# Designing a minibinder against a RelE toxin

The target is the addiction module toxin RelE from the Patescibacteria group: MYRVQFTESASKDLKKLDRRYLKAVNKALDKLADFPTVGKPLKGELQGFWKLRFSRYRIIYQIIERKLLIIVFEVRHRKDVYR

The starting binder is an 81-residue helical protein: QSKRLKKLMKKGAKKVKKLLKKVKGDKEATKLLKAARKALKSEDTKALLKAVRKMAPGFVDNSAYQEVIAIAIRVKDAEDQ

A model of the two together, with the target as the first chain:
């Protein structure tokens, strides 16, 4: 239902994504379009943004309800090196 | 760590400099992008996020704002890790 739009940075993230995860990415994006609140809202200084985890990746996005639009800012691999 | 964060901020500042061409003639956007670039050059994440929040009312129709916001998210994520 919601239209999904990507920033230039997010589009580049998708092009760098391992092709083995394309099916999972598409499934996550379809779910996001139907249920924008399926992710978790970010808090603090990034309040107003959302994150959705899928496979080894996460999506950072905002929901623009008045336009039925989701803007994806980031699609990045979850790195365990920082834990 | 701090080296990775510094690299991200330097790359971000270069990208914002290029984005300034996209907003030529828009005085408010120029002010905000310049503030974001200054924050990135001085490694001041709080100033960067302050500039980004001022972009919030107009970002949906402003691709330059969207890219600065994307940079700020990446910088904040790197800082928190």
């Amino acid at each position: 239902m919601y239209r999904v739009q990507f920033t230039e940075s997010a589009s580049k993230d998708l092009k760098k994504l391992d092709r083995r995860y394309l099916k999972a990415v598409n499934k996550a994006l379809d779910k996001l379009a139907d249920f924008p609140t399926v992710g978790k809202p970010l808090k603090g200084e990034l309040q107003g943004f959302w994150k959705l985890r899928f496979s080894r990746y996460r999506i950072i996005y905002q929901i623009i309800e008045r336009k039925l639009l989701i803007i994806v800012f980031e699609v990045r691999h979850r790195k365990d090196v920082y834990r | 760590q701090s080296k990775r964060l510094k690299k991200l901020m330097k790359k971000g500042a270069k990208k914002v400099k290029k984005l300034l061409k996209k907003v030529k003639g828009d005085k408010e956007a120029t002010k905000l992008l310049k503030a974001a670039r200054k924050a990135l050059k001085s490694e001041d994440t709080k100033a960067l996020l302050k500039a980004v929040r001022k972009m919030a009312p107009g970002f949906v129709d402003n691709s330059a704002y969207q890219e600065v916001i994307a940079i700020a998210i990446r910088v904040k994520d790197a800082e928190d890790q």

The site is a sheet face carrying the target's Ile60, Ile64, Ile71 and Phe73, beside loop residues Glu45, Leu46 and Phe49. Its polar border includes Glu8, Ser9, Arg58, Glu74 and Arg76. The binder approaches mainly with helix 3, helix 4 and the loop between them.

All structures and changes in binding here are computed, not measured. Each mutant carries edits to the template, the best binder so far, and is compared with it.

## Helix 4 and the preceding loop

The first mutant combines Gln66Asn and Glu67Asp in helix 4, and predicted binding worsens. Asn66 settles against the target's Thr7 and Phe73, but the shorter Asp67 keeps its hydrogen bond to the target's Glu8 backbone while losing those to Ser9. The binder's Phe59 also loses much of its contact. Either edit could be responsible.

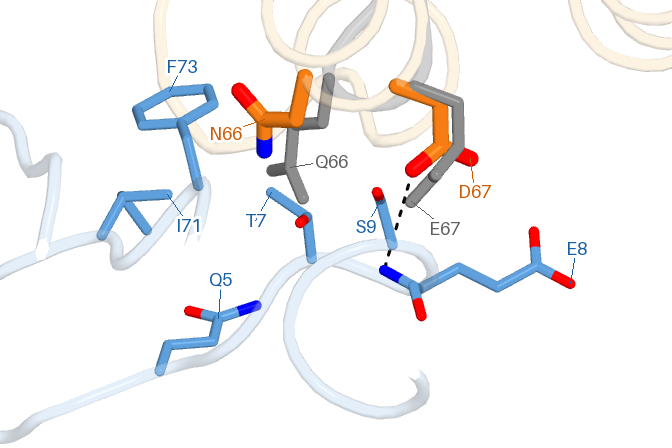
Gln66Asn and Glu67Asp, old side chains gray and new orange, with the target's Thr7, Glu8, Ser9 and Phe73 in blue. Each close-up shows one of several predicted models, with close polar atoms joined by dashes; a bond that most other predictions lack is treated as absent in the text.

With Phe59Trp, in the loop, engagement with the target likely fades. Phenylalanine lies across the target's Gln62, Ile64, Ile71 and Phe73, whereas tryptophan finds no stable contact. The larger ring probably fits this surface poorly.

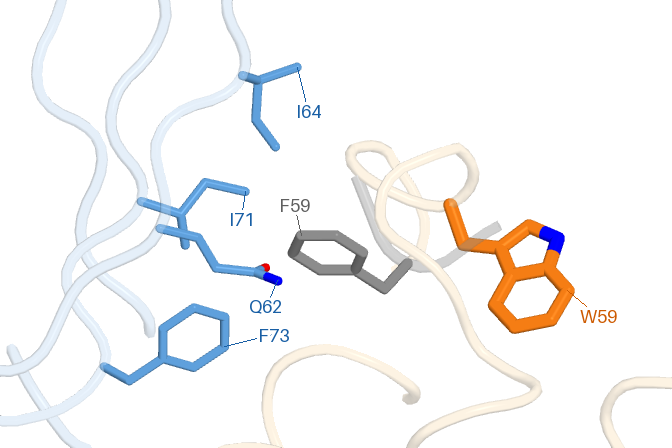
Phe59Trp with the target's Gln62, Ile64, Ile71 and Phe73.

Our model estimates that Leu49Lys in helix 3, with Glu67Asp and Ala70Leu in helix 4, greatly diminishes binding. The complex cannot be placed reliably, so new contacts are unknown. The binder's Ala70 sits just off the target's Ser9 and Phe73, where leucine may lack room.

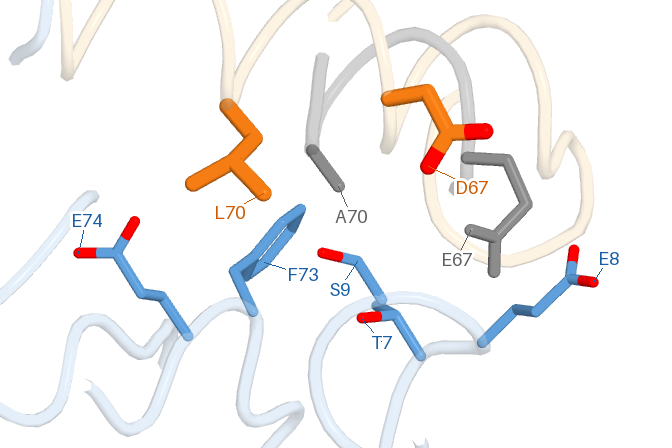
Glu67Asp and Ala70Leu with the target's Glu8, Ser9 and Phe73.

## Helix 3 and its neighbours

Leu49Trp is likely beneficial for binding, relative to the template. Leucine touches only the target's Glu45; tryptophan also reaches Leu46, plausibly burying more nonpolar surface. This mutant becomes the template.

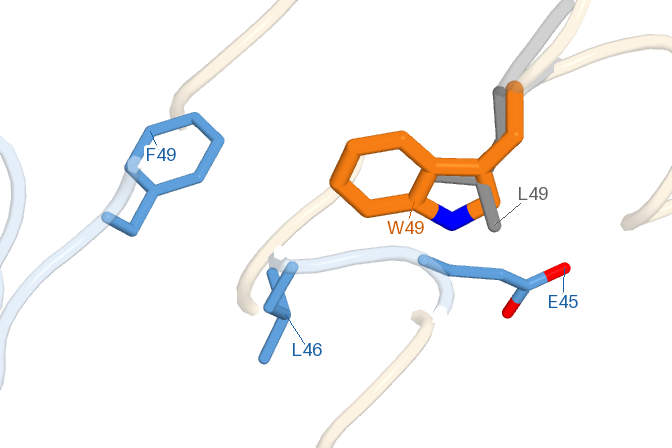
Leu49Trp with the target's Glu45, Leu46 and Phe49.

Next come Phe59Ile and Asp61Phe in the loop, with Ala70Glu: a large predicted regression. No dependable binding geometry emerges. The edits remove a well-seated ring, give up the binder's Asp61 salt bridge to the target's Lys67, and add charge near its Phe73. Any could contribute.

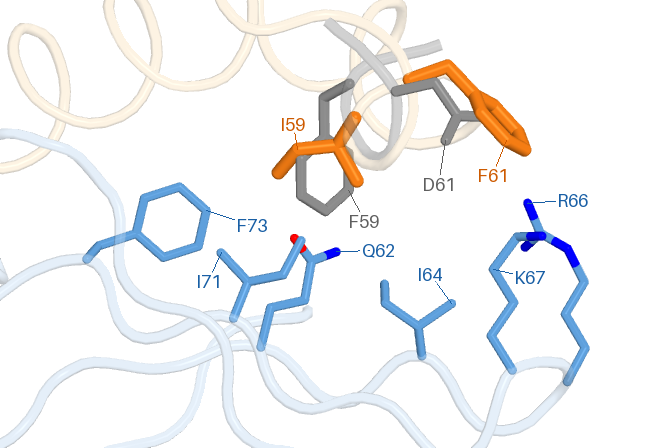
Phe59Ile and Asp61Phe with the target's Ile64, Lys67, Ile71 and Phe73.

The thing to know about Lys22Arg in helix 1, with Glu67Leu and Asp77Gly in helix 4, is that the combination is expected to weaken the interaction greatly. Salt bridges from the binder's Lys22 and Asp77 to the target's Glu8 and Arg58, respectively, disappear. Leucine cannot replace the hydrogen bonds of the binder's Glu67, and glycine may also loosen the helix.

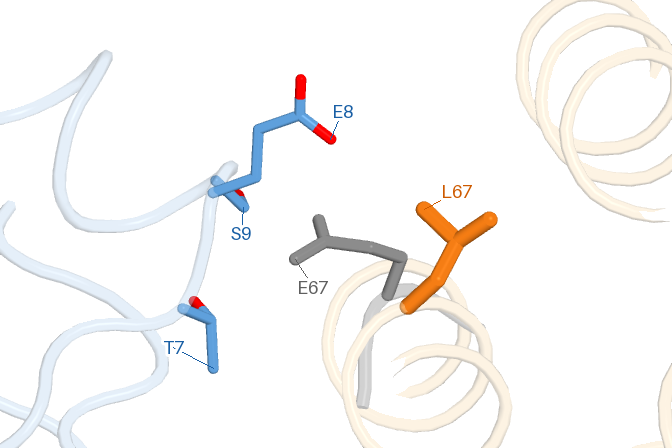
Glu67Leu with the target's Thr7, Glu8 and Ser9.

Val60Phe in the loop comes with Glu67Asp and Glu79Trp in helix 4, and predicted binding worsens sharply. Valine fits against the target's Ile64, Lys67 and Ile71, where a ring might be crowded, but the modelled complex is too uncertain to tell.

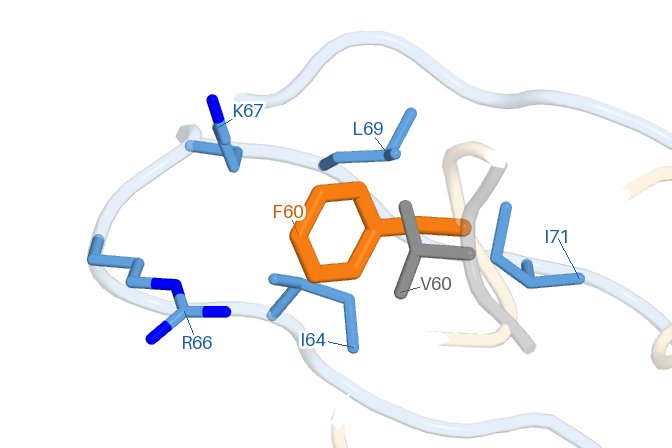
Val60Phe with the target's Ile64, Lys67 and Ile71.

With Trp49Tyr, engagement likely fades a great deal. Tyrosine still touches the target's Glu45 but misses Leu46, and the binder's Lys76 loses its salt bridge to Glu45. These losses may matter in this template, though they do not fully explain the size of the drop.

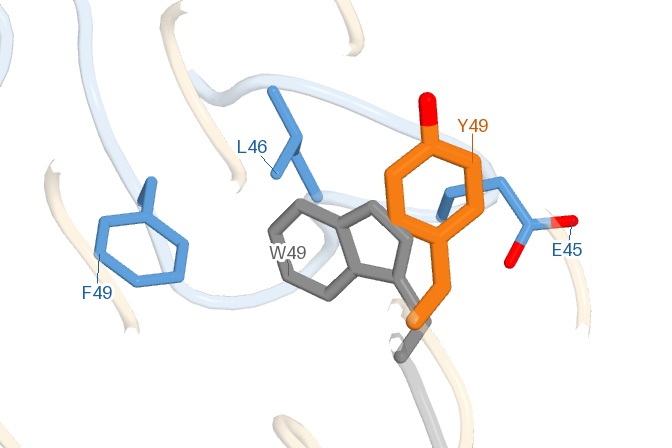
Trp49Tyr with the target's Glu45, Leu46 and Phe49.

## The sheet face and its charged border

Our model estimates that Ile69Val, Arg74Glu and Glu79Thr, all in helix 4, greatly diminish binding. Val69 retains the target's Phe49 and Phe73. The charge reversal trades a salt bridge with the target's Asp13 for one with its Arg76, and Thr79 removes a repulsion from its Glu45. The electrostatics look reasonable, but the binder's loop loses contact with the target's Ile64 and Ile71.

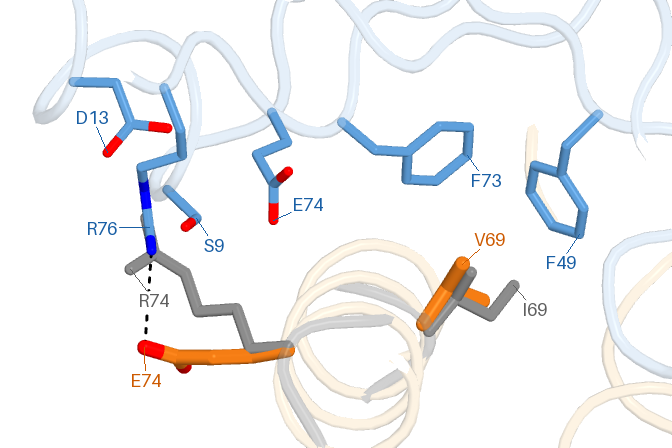
Arg74Glu and Ile69Val with the target's Asp13, Phe49, Phe73 and Arg76.

Arg74Leu alone is likely detrimental to binding. Leucine rests against the target's Arg76 without repelling it, but forfeits the salt bridge to Asp13. A nonpolar side chain seems a poor trade in these charged surroundings.

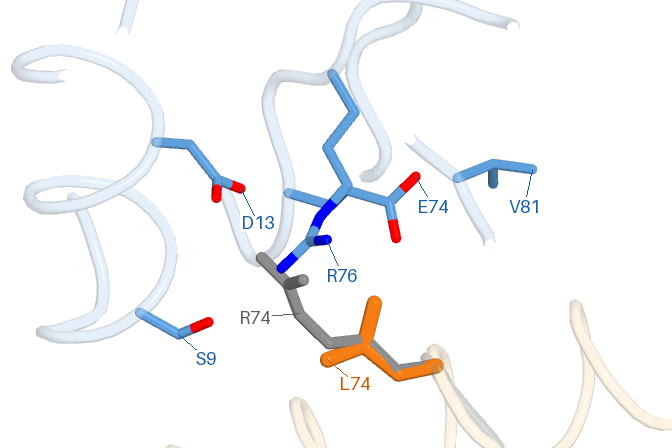
Arg74Leu with the target's Asp13, Glu74 and Arg76.

Arg53Tyr in helix 3 joins Phe59Glu and Ile69Phe: a large predicted regression. Tyr53 hydrogen-bonds to the target's Glu45 backbone, and Phe69 keeps the target's Phe49 and Phe73 as partners. Glu59, however, makes no lasting contact, as might be expected of a charge offered to a largely nonpolar patch.

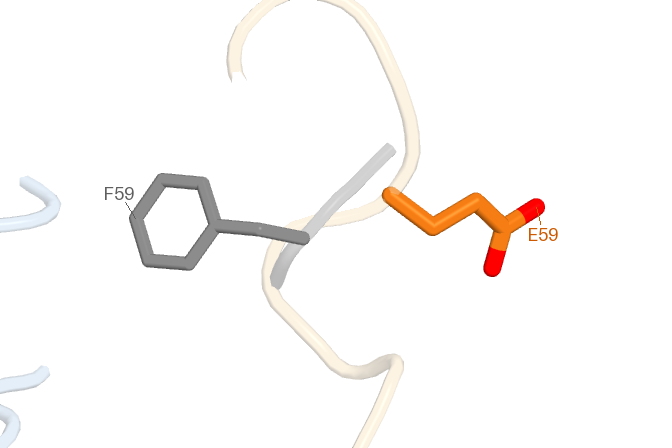
Phe59Glu, with the old binder laid onto the new pose and no target residue near enough to draw.

Together, Trp49Ala, Gln66Leu and Asp77Ser are expected to weaken the interaction greatly. Leu66 gains packing against the target's Ile71 and Phe73, and Ser77 hydrogen-bonds to its Arg58 in place of a salt bridge. Alanine cannot reach the target's Leu46, a plausible cost that this mutant does not isolate.

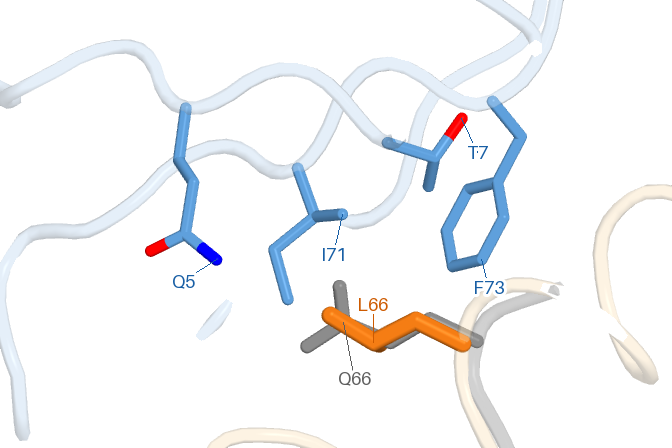
Gln66Leu with the target's Gln5, Thr7, Ile71 and Phe73.

Asp77Ser now comes with Gln81Asn at the binder's C-terminus, and predicted binding improves. Serine holds the target's Arg58 through a hydrogen bond while shedding aspartate's repulsion from its Glu74. Asn81 lies against the target's Tyr82, whereas glutamine only grazes Val81. The credit cannot be divided, and both edits enter the template.

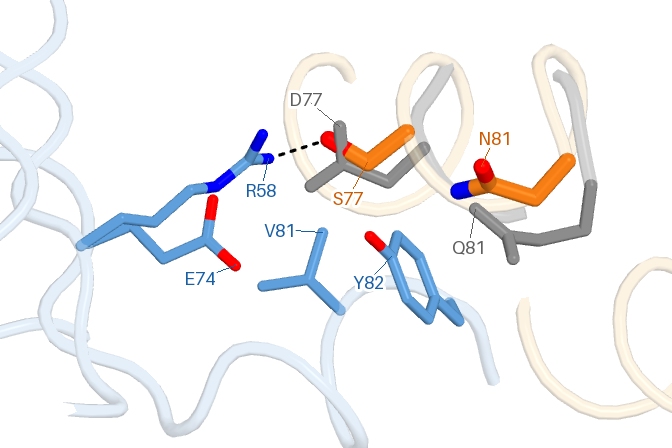
Asp77Ser and Gln81Asn with the target's Arg58, Glu74, Val81 and Tyr82.

With Arg4Tyr in helix 1, Ile73Tyr in helix 4 and Asn81Met, engagement likely fades sharply. Tyr4 and Met81 only skim the target's Arg83 and Tyr82, respectively. Tyr73 gains the target's Leu46 and Glu74 but loses Phe73, and the binder's Ser77 releases the target's Arg58. The bulkier ring may disturb its neighbours.

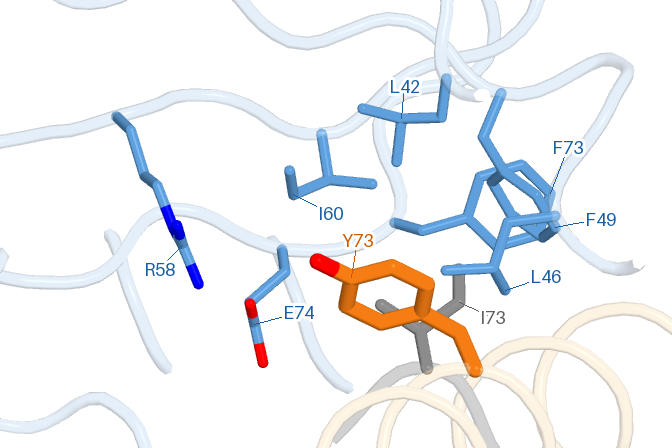
Ile73Tyr with the target's Leu46, Phe49, Ile60, Phe73 and Glu74.

## Around the target's Glu45 and Phe49

Our model estimates that Trp49Tyr and Ala56Val in helix 3, with Phe59Met, boost binding. Val56 reaches the target's Phe49, which alanine does not, and flexible Met59 retains its Gln62, Ile71 and Phe73, though not Ile64. Tyr49 again misses the target's Leu46, but the binder's Ile73 now covers it. The binder's Arg53 gains a salt bridge to the target's Glu45, while its Arg74 and Lys76 lose theirs.

All three edits enter the template. Since Trp49Tyr alone fares badly in an earlier template, its effect appears to depend on context, or the other edits outweigh it.

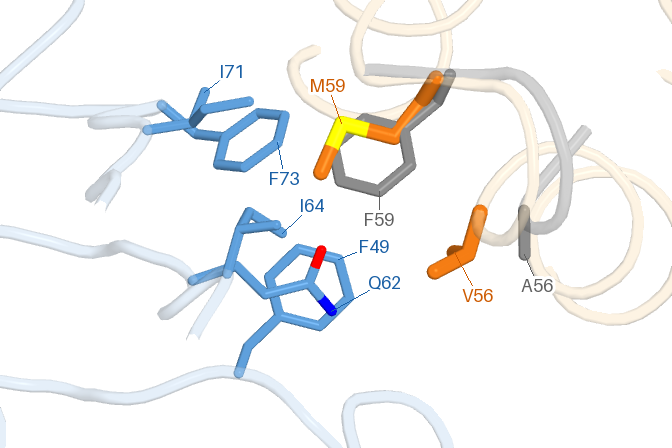
Phe59Met and Ala56Val with the target's Phe49, Gln62, Ile71 and Phe73.

Arg53Thr, Ile69Leu and Ala70His are likely very detrimental to binding. Threonine loses the hydrogen bond and salt bridge to the target's Glu45, while Leu69 keeps both phenylalanine partners. His70 hydrogen-bonds to the target's Glu74 and Arg76, but the binder shifts and its Met59 leaves the target's Gln62 and Ile71. The new bonds may come at the expense of overall fit.

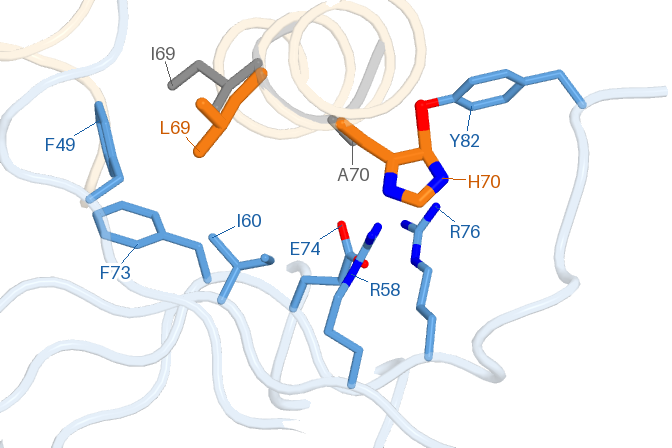
Ala70His and Ile69Leu, with the old binder laid onto the new pose, beside the target's Phe49, Phe73, Glu74 and Arg76.

Arg53Asp joins Arg74Lys and Lys76Arg in helix 4: a large predicted regression. Lys74 engages the target's Ser9 and Asp13, and the new arginine hydrogen-bonds to the target's backbone at Lys43 and Glu45. Asp53, however, turns attraction to that glutamate into repulsion, which may outweigh those gains.

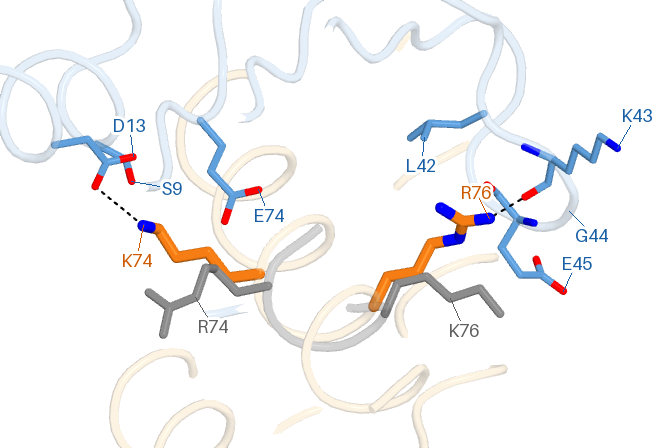
Lys76Arg and Arg74Lys with the target's Ser9, Asp13, Lys43 and Glu45.

## The whole interface

The best design carries Leu49Tyr, Ala56Val, Phe59Met, Asp77Ser and Gln81Asn. It is predicted to bind far better than the start, with a confidently modelled interface.

Its sequence is: QSKRLKKLMKKGAKKVKKLLKKVKGDKEATKLLKAARKALKSEDTKALYKAVRKMVPGMVDNSAYQEVIAIAIRVKSAEDN

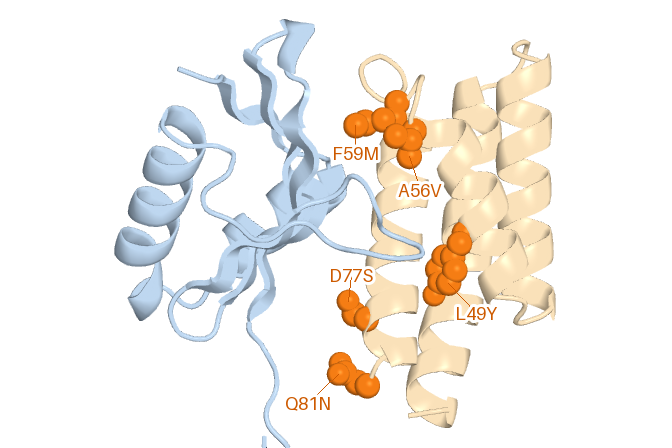
The final complex, target pale blue and binder pale orange, with side chains that differ from the start as orange spheres.

The predictions favor a nonpolar centre of moderately sized side chains. The binder's Val56, Ile69 and Ile73 surround the target's Phe49, while phenylalanine or methionine at binder position 59, with Val60, covers the sheet around the target's Ile64, Ile71 and Phe73. At binder position 49, tryptophan beats leucine, and tyrosine succeeds only alongside other edits.

At the border, they favor the binder's Arg53 facing the target's Glu45, the binder's Glu67 hydrogen-bonding to the backbone at the target's Glu8 and Ser9, and a small polar residue at binder position 77 facing the target's Arg58.

They disfavor tryptophan at binder position 59 and leucine at 74. On weaker evidence from combined edits, they also argue against enlarging the binder's Ala70, Val60 or Ile73, replacing its Glu67, and placing acids at 53 or 59.